Engineer: The target is the core-binding (CB) domain-containing protein of a Candidatus Bathyarchaeota archaeon, possibly just one domain of it: MGIYDYEERLRWYRRIIKHLRNSGLALRFLDHLAVLGLSVARISKYASHLPALLRVIDFDLADATREYVERVVAWINSQPYKEWTKHDKKLVLRKLIQYAKYGSCEKRG

The starting binder is a nanobody: EVQLVESGGGLVQPGGSLTLSCAASGFIYSDDIMAWYRQAPGKKRELVAAILSPSVTTYMDSVKGRFTISRDNAKNSVYLQMNSLRAEDTAVYYCARIDGDEGDLVSWGQGTLVTVSS

Predicted structure:
Amino acid sequence: MGIYDYEERLRWYRRIIKHLRNSGLALRFLDHLAVLGLSVARISKYASHLPALLRVIDFDLADATREYVERVVAWINSQPYKEWTKHDKKLVLRKLIQYAKYGSCEKRG
Amino acid sequence: EVQLVESGGGLVQPGGSLTLSCAASGFIYSDDIMAWYRQAPGKKRELVAAILSPSVTTYMDSVKGRFTISRDNAKNSVYLQMNSLRAEDTAVYYCARIDGDEGDLVSWGQGTLVTVSS
């Protein structure tokens, strides 16, 4: 009931994210998705992947290089995730990096 | 599938302490978020504390400084140390897992009752 409330879940993810490296940029990224018109449910899905990604990202997102990003992708691929989850985390990573570098990202896929 | 079993609840006086335990009977990914929720009679279930790692925790404002969440991945367990208990902490406490694989799936235990009464 309350835990399936996407608004409440998004507040959870935001509180967790606040304590991670790159938190400011990641939280602004989530706000940007709202500006792009994504639903709370969709934004909550993006937010659900961020704690894992931000935990393994050991560099400032603004300074991302191809090599740094490739290390994160390799980590995703090495996890015992379902293939769809790997795909989703890589998509979120790509959008996050786009936002970090350009101040925006594509709404679609 | 992960099953969660809470224990450690009981009756305590205001100012007292309790440690809640949550044993998981399945695989927990290192990037799963583990949490404690509580539900008092007639109230919505609310997040009390959540943990991703020993250095990444969050707490509801009213328990900050009094409660400490921890996890022991080797024992597949999550703990909630509750100090300086107050009457408003009376509730059934639930252990919960946010599945890092699917993000939307949440597992719950059956709960353990904490009663704070003089």

Numbering is sequential along each chain, not by an antibody scheme. What is the site like?

Analyst: It is mostly helical. Target W12, Y13, I16 and P51 offer nonpolar surface, while R9, R15, K45, R55, K82 and K89 bring positive charge. Every structure and effect on binding here comes from computation rather than experiment.

Engineer: The first step is S30Y/L52S. In CDR1, the S30 backbone hydrogen-bonds to target R55; in CDR2, L52 rests against target P51 and R55. Verdict?

Analyst: Predicted to be detrimental, so the starting design remains the parent. No reliable pose emerges. Lost leucine packing or tyrosine's bulk could be responsible.

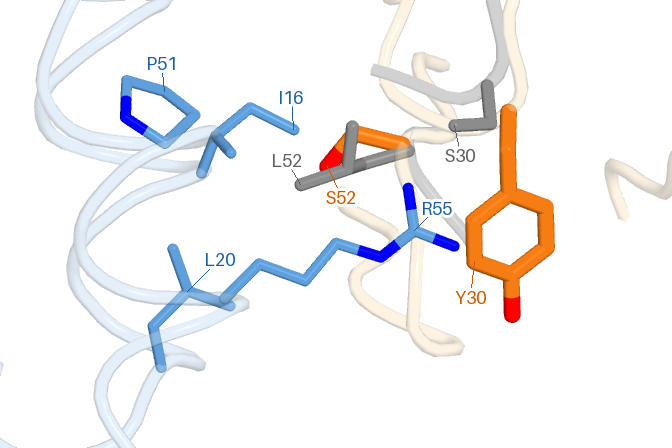
S30Y/L52S overlaid on the parent's pose, with old side chains gray, new ones orange, and target I16, L20, P51 and R55 blue. Each close-up shows one of several predicted models, with close polar atoms joined by dashes; the description keeps to bonds found in a majority of the models.

Engineer: Binder D31 touches target A52 and hydrogen-bonds to Y81, while binder A50 grazes target I16. Should D31N/A50D keep, gain or lose binding?

Analyst: It is expected to lose binding, and its placement is uncertain. Putting a carboxylate beside nonpolar target I16 may be costly, as may removing the binder's charge at 31.

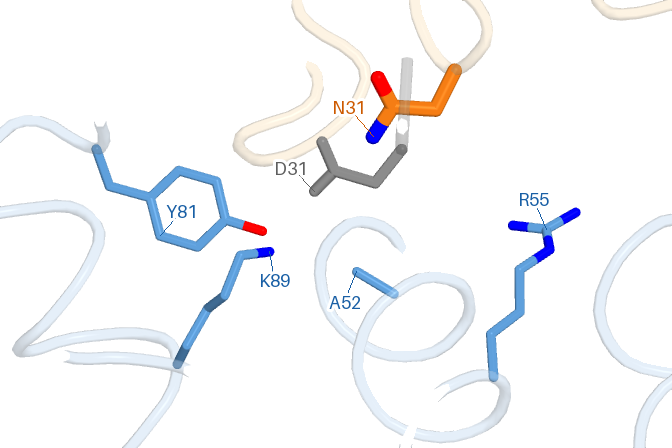
D31N with target A52, R55, Y81 and K89.

Engineer: L52R/V56L replaces the leucine on target P51 and R55 and the valine on target H19. Does it bind more tightly than the parent?

Analyst: No, predicted binding is weaker, with no dependable pose. Arginine might be repelled by target R55.

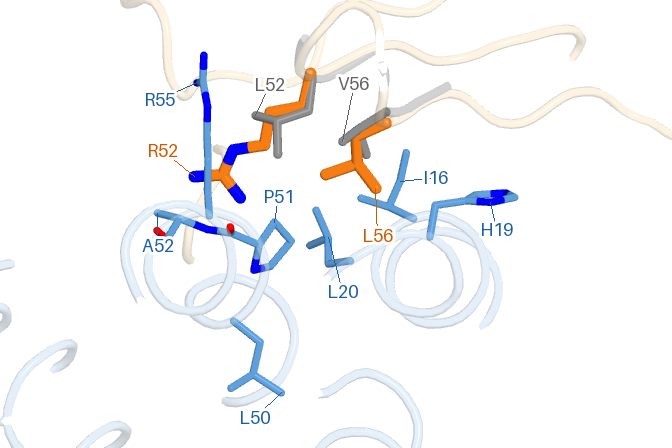
L52R/V56L overlaid on the parent's pose, near target H19, P51 and R55.

Engineer: In CDR2, T57 skims target H19, and T58 lies against target R15 and I16. Does T57N/T58Q make a weaker binder?

Analyst: Yes, weaker in the prediction. The new contacts are uncertain, but a longer polar side chain may suit target I16 poorly.

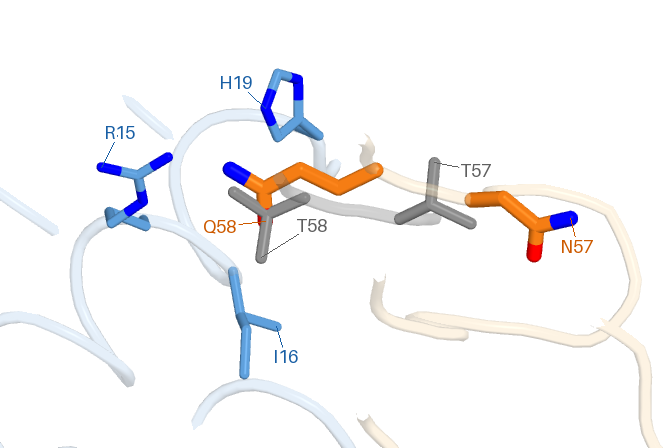
T57N/T58Q with target R15, I16 and H19.

Engineer: Binder Y29 packs against target P80 and hydrogen-bonds to its backbone. D104, in CDR3, forms salt bridges with target R9 and K45. Would Y29M/D104S improve on the parent?

Analyst: No, it is a predicted setback, without a trustworthy pose. Methionine lacks the hydroxyl and serine the charge, and either loss could matter.

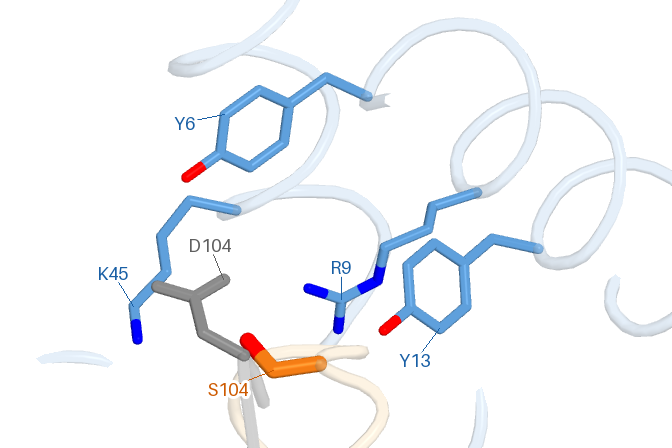
D104S overlaid on the parent's pose, near target Y6, R9, Y13 and K45.

Engineer: I33, in CDR1, contacts target Y13, I16 and P51, while E102, in CDR3, hardly reaches target K45 and T85. Verdict on I33L/E102Q?

Analyst: About neutral as computed, so the parent stays. L33 keeps target Y13 and I16 but loses P51, Q102 brushes target K82, and binder T58 loses target R15. Those losses seem to cost little.

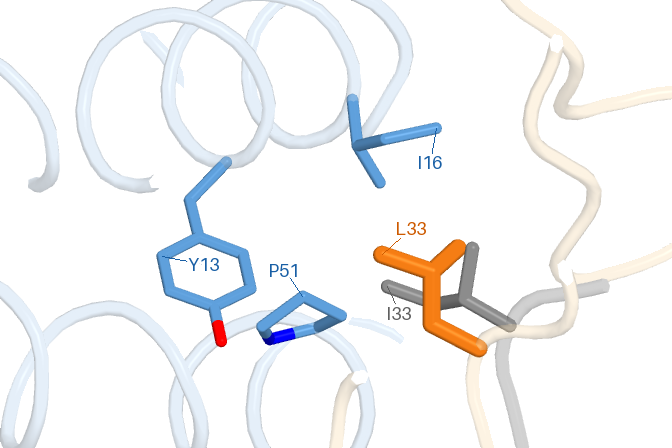
I33L with target Y13, I16 and P51.

Engineer: T58V changes only the threonine against target R15 and I16. Is binding kept, gained or lost?

Analyst: A gain is predicted, and this becomes the parent. Valine touches the same residues. It has threonine's shape with a methyl replacing the hydroxyl, which probably better suits target I16 and the aliphatic stem of R15.

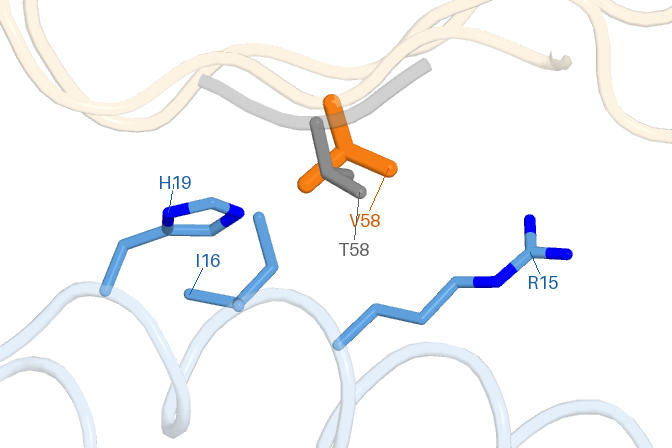
T58V with target R15, I16 and H19.

Engineer: Binder L52 now only grazes target I16, P51 and R55, and L105, in CDR3, skims target Y4. Does L52Q/L105Y bind more tightly?

Analyst: No, modelled binding is far weaker, and no pose is convincing. Position 52 may need a nonpolar side chain, though the tyrosine could share the blame.

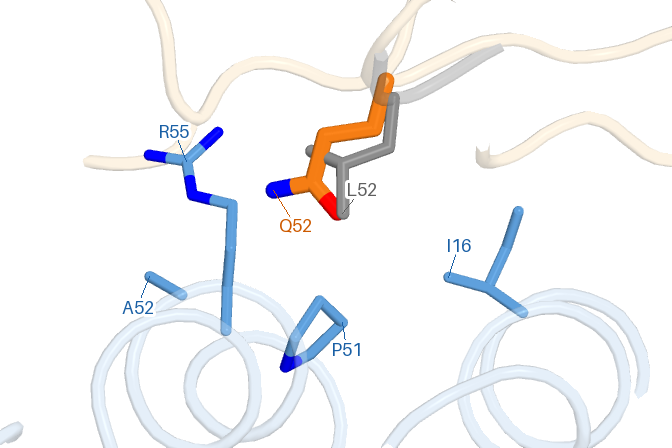
L52Q overlaid on the parent's pose, near target I16, P51, A52 and R55.

Engineer: Does L52I alone, at that same lightly touching position, weaken the binder?

Analyst: Yes, it is predicted to, leaving the pose unresolved. Isoleucine is also nonpolar but branches nearer the backbone, so leucine's shape seems to matter.

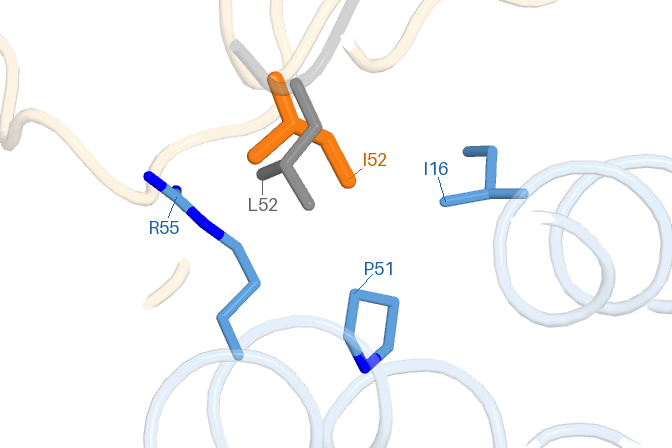
L52I with target I16, P51 and R55.

Engineer: In CDR3, I98 leans on target Y13, and the G100 backbone hydrogen-bonds to target K89. Would switching to I98F/G100S help?

Analyst: Yes, it is a predicted improvement, and both substitutions carry forward. F98 reaches target R9 as well as Y13, S100 keeps the backbone bond, and binder L52 picks up target L20. The ring may fill the space better, but its effect is not isolated.

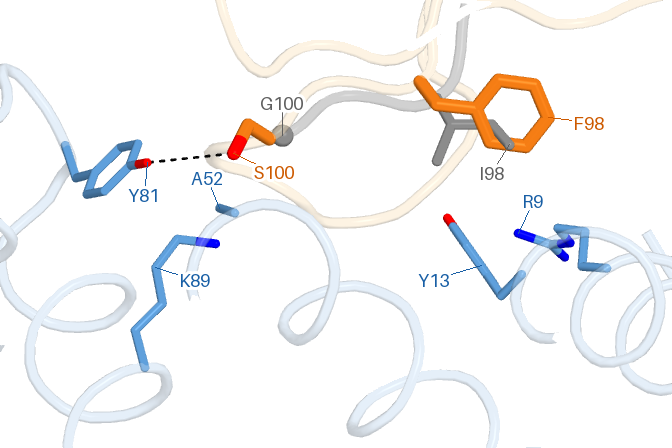
I98F/G100S with target R9, Y13, Y81 and K89.

Engineer: Binder V58 now contacts target W12, R15 and I16, with F98 against target R9 and Y13. Verdict on reverting both, V58T/F98I?

Analyst: Strongly detrimental, by prediction. T58 loses target R15, I98 loses target R9, and binder D101 leaves target Y81. Reduced packing is the likely cause.

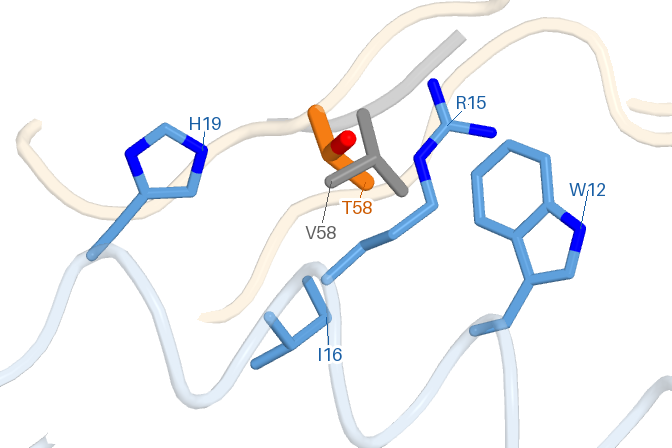
V58T with target W12, R15, I16 and H19.

Engineer: V58M/F98I alters the same two packing residues. Should it keep, gain or lose binding?

Analyst: A large loss is expected, with no reliable pose. Methionine may be too long here, but the aromatic ring at 98 is also gone.

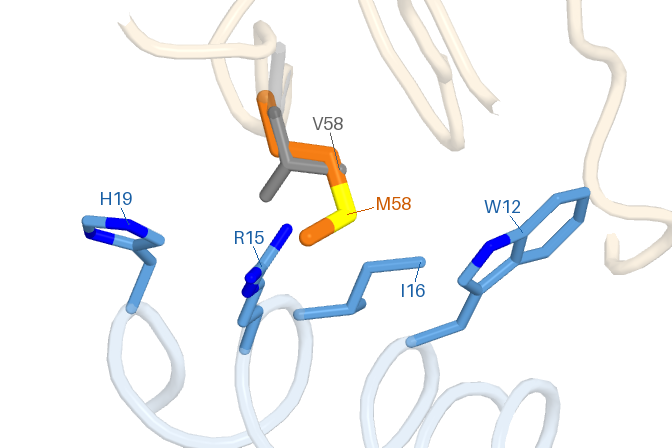
V58M with target W12, R15, I16 and H19.

Engineer: Binder S30 still bonds through its backbone to target R55, and D31 contacts target A52 and Y81. Does S30D/D31E bind more tightly?

Analyst: Yes, predicted binding is tighter, making this the parent. Those contacts persist and E31 also reaches target W75, although binder D104 loses its salt bridge to target R9. Longer reach and extra negative charge near target R55 may both help.

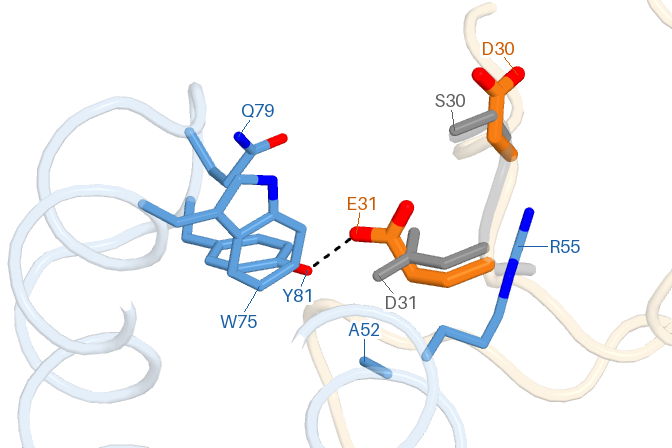
S30D/D31E with target A52, R55, W75 and Y81.

Engineer: Binder L52 now sits against target I16, L20 and R55, and V56 against target I16 and H19. Does L52K/V56S weaken binding?

Analyst: Yes, greatly in the prediction, and the pose is uncertain. Charged and polar replacements probably match this largely nonpolar patch badly.

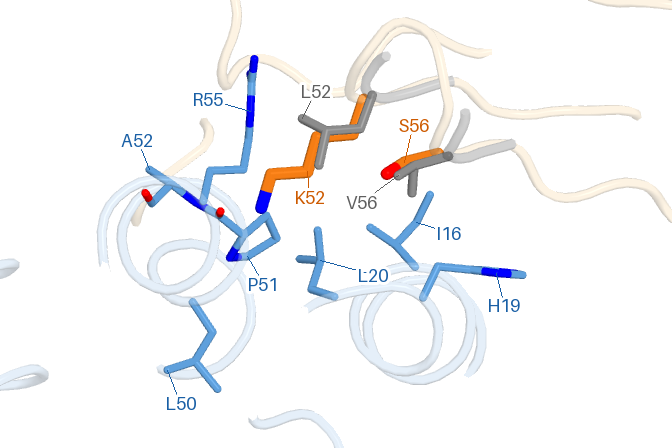
L52K/V56S overlaid on the parent's pose, near target I16, H19, L20 and R55.

Engineer: Binder T57 hardly meets target H19, and S100 has its backbone bond to target K89. Would T57I/S100T improve on the parent?

Analyst: Yes, it is a computed improvement, and both are kept. I57 remains peripheral. T100 retains the backbone bond, adds another hydrogen bond to target K89 and packs against Y81, while binder E31 loses its bond to that tyrosine. The contacts suggest T100 helps, without excluding I57.

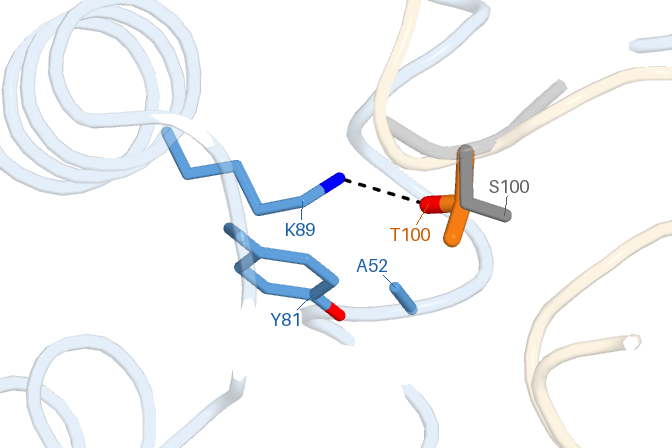
S100T with target A52, Y81 and K89.

Engineer: T100E/D104Q replaces that threonine and the aspartate, which now touches target K45 and holds R9 by a salt bridge and a backbone hydrogen bond. Verdict?

Analyst: Predicted to be strongly detrimental. E100 forms a salt bridge with target K89, but Q104 only brushes target R9 and Y13, and binder Y29 loses target P80 and Y81. The new bridge and scattered gains elsewhere apparently cannot compensate.

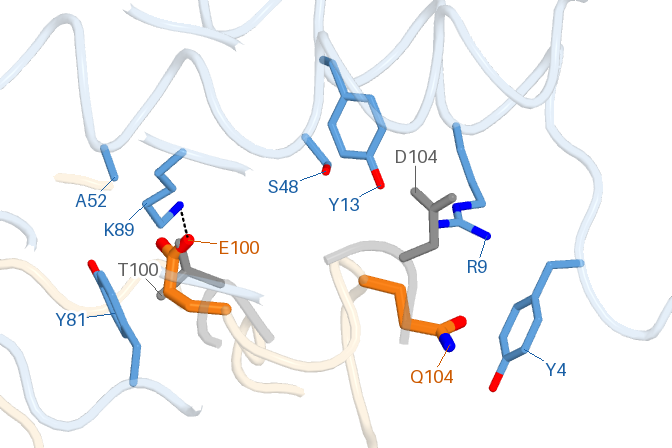
T100E/D104Q with target R9, Y13, Y81 and K89.

Engineer: Which design is best overall?

Analyst: The one carrying S30D/D31E/T57I/T58V/I98F/G100T, with a confidently modelled interface and far better predicted binding than the start: EVQLVESGGGLVQPGGSLTLSCAASGFIYDEDIMAWYRQAPGKKRELVAAILSPSVIVYMDSVKGRFTISRDNAKNSVYLQMNSLRAEDTAVYYCARFDTDEGDLVSWGQGTLVTVSS

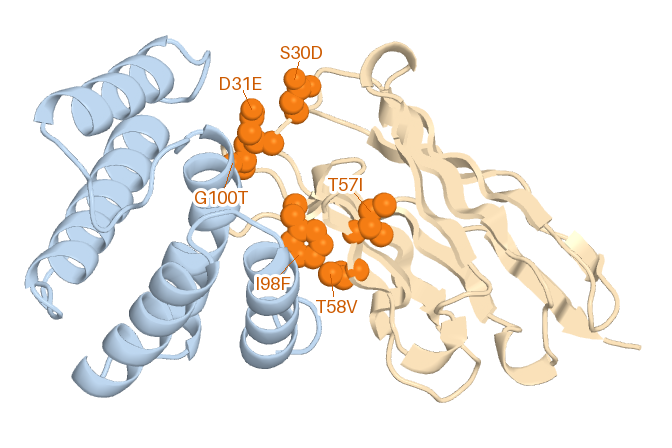
The final complex, with the target pale blue, the binder pale orange and substituted side chains as orange spheres.

Engineer: What does this target want from a binder?

Analyst: The predictions favor closely fitted nonpolar side chains in CDR2: L52 against target L20 and R55, V56 against target I16, H19 and L20, and V58 against target W12, R15 and I16. In CDR1, they favor Y29 on target P80, acidic residues at 30 and 31 near target R55 and W75, and an aliphatic residue at 33. In CDR3, they favor aromatic F98 on target R9 and Y13, T100 hydrogen-bonding to target K89, and acids at 101 and 104 paired with target K82 and R9.

They discourage replacing binder L52, even with isoleucine, making the CDR2 contacts more polar, and giving up the charge at 104. Only positions 52 and 58 have evidence from single substitutions; the other preferences are inferred from paired changes and modelled contacts.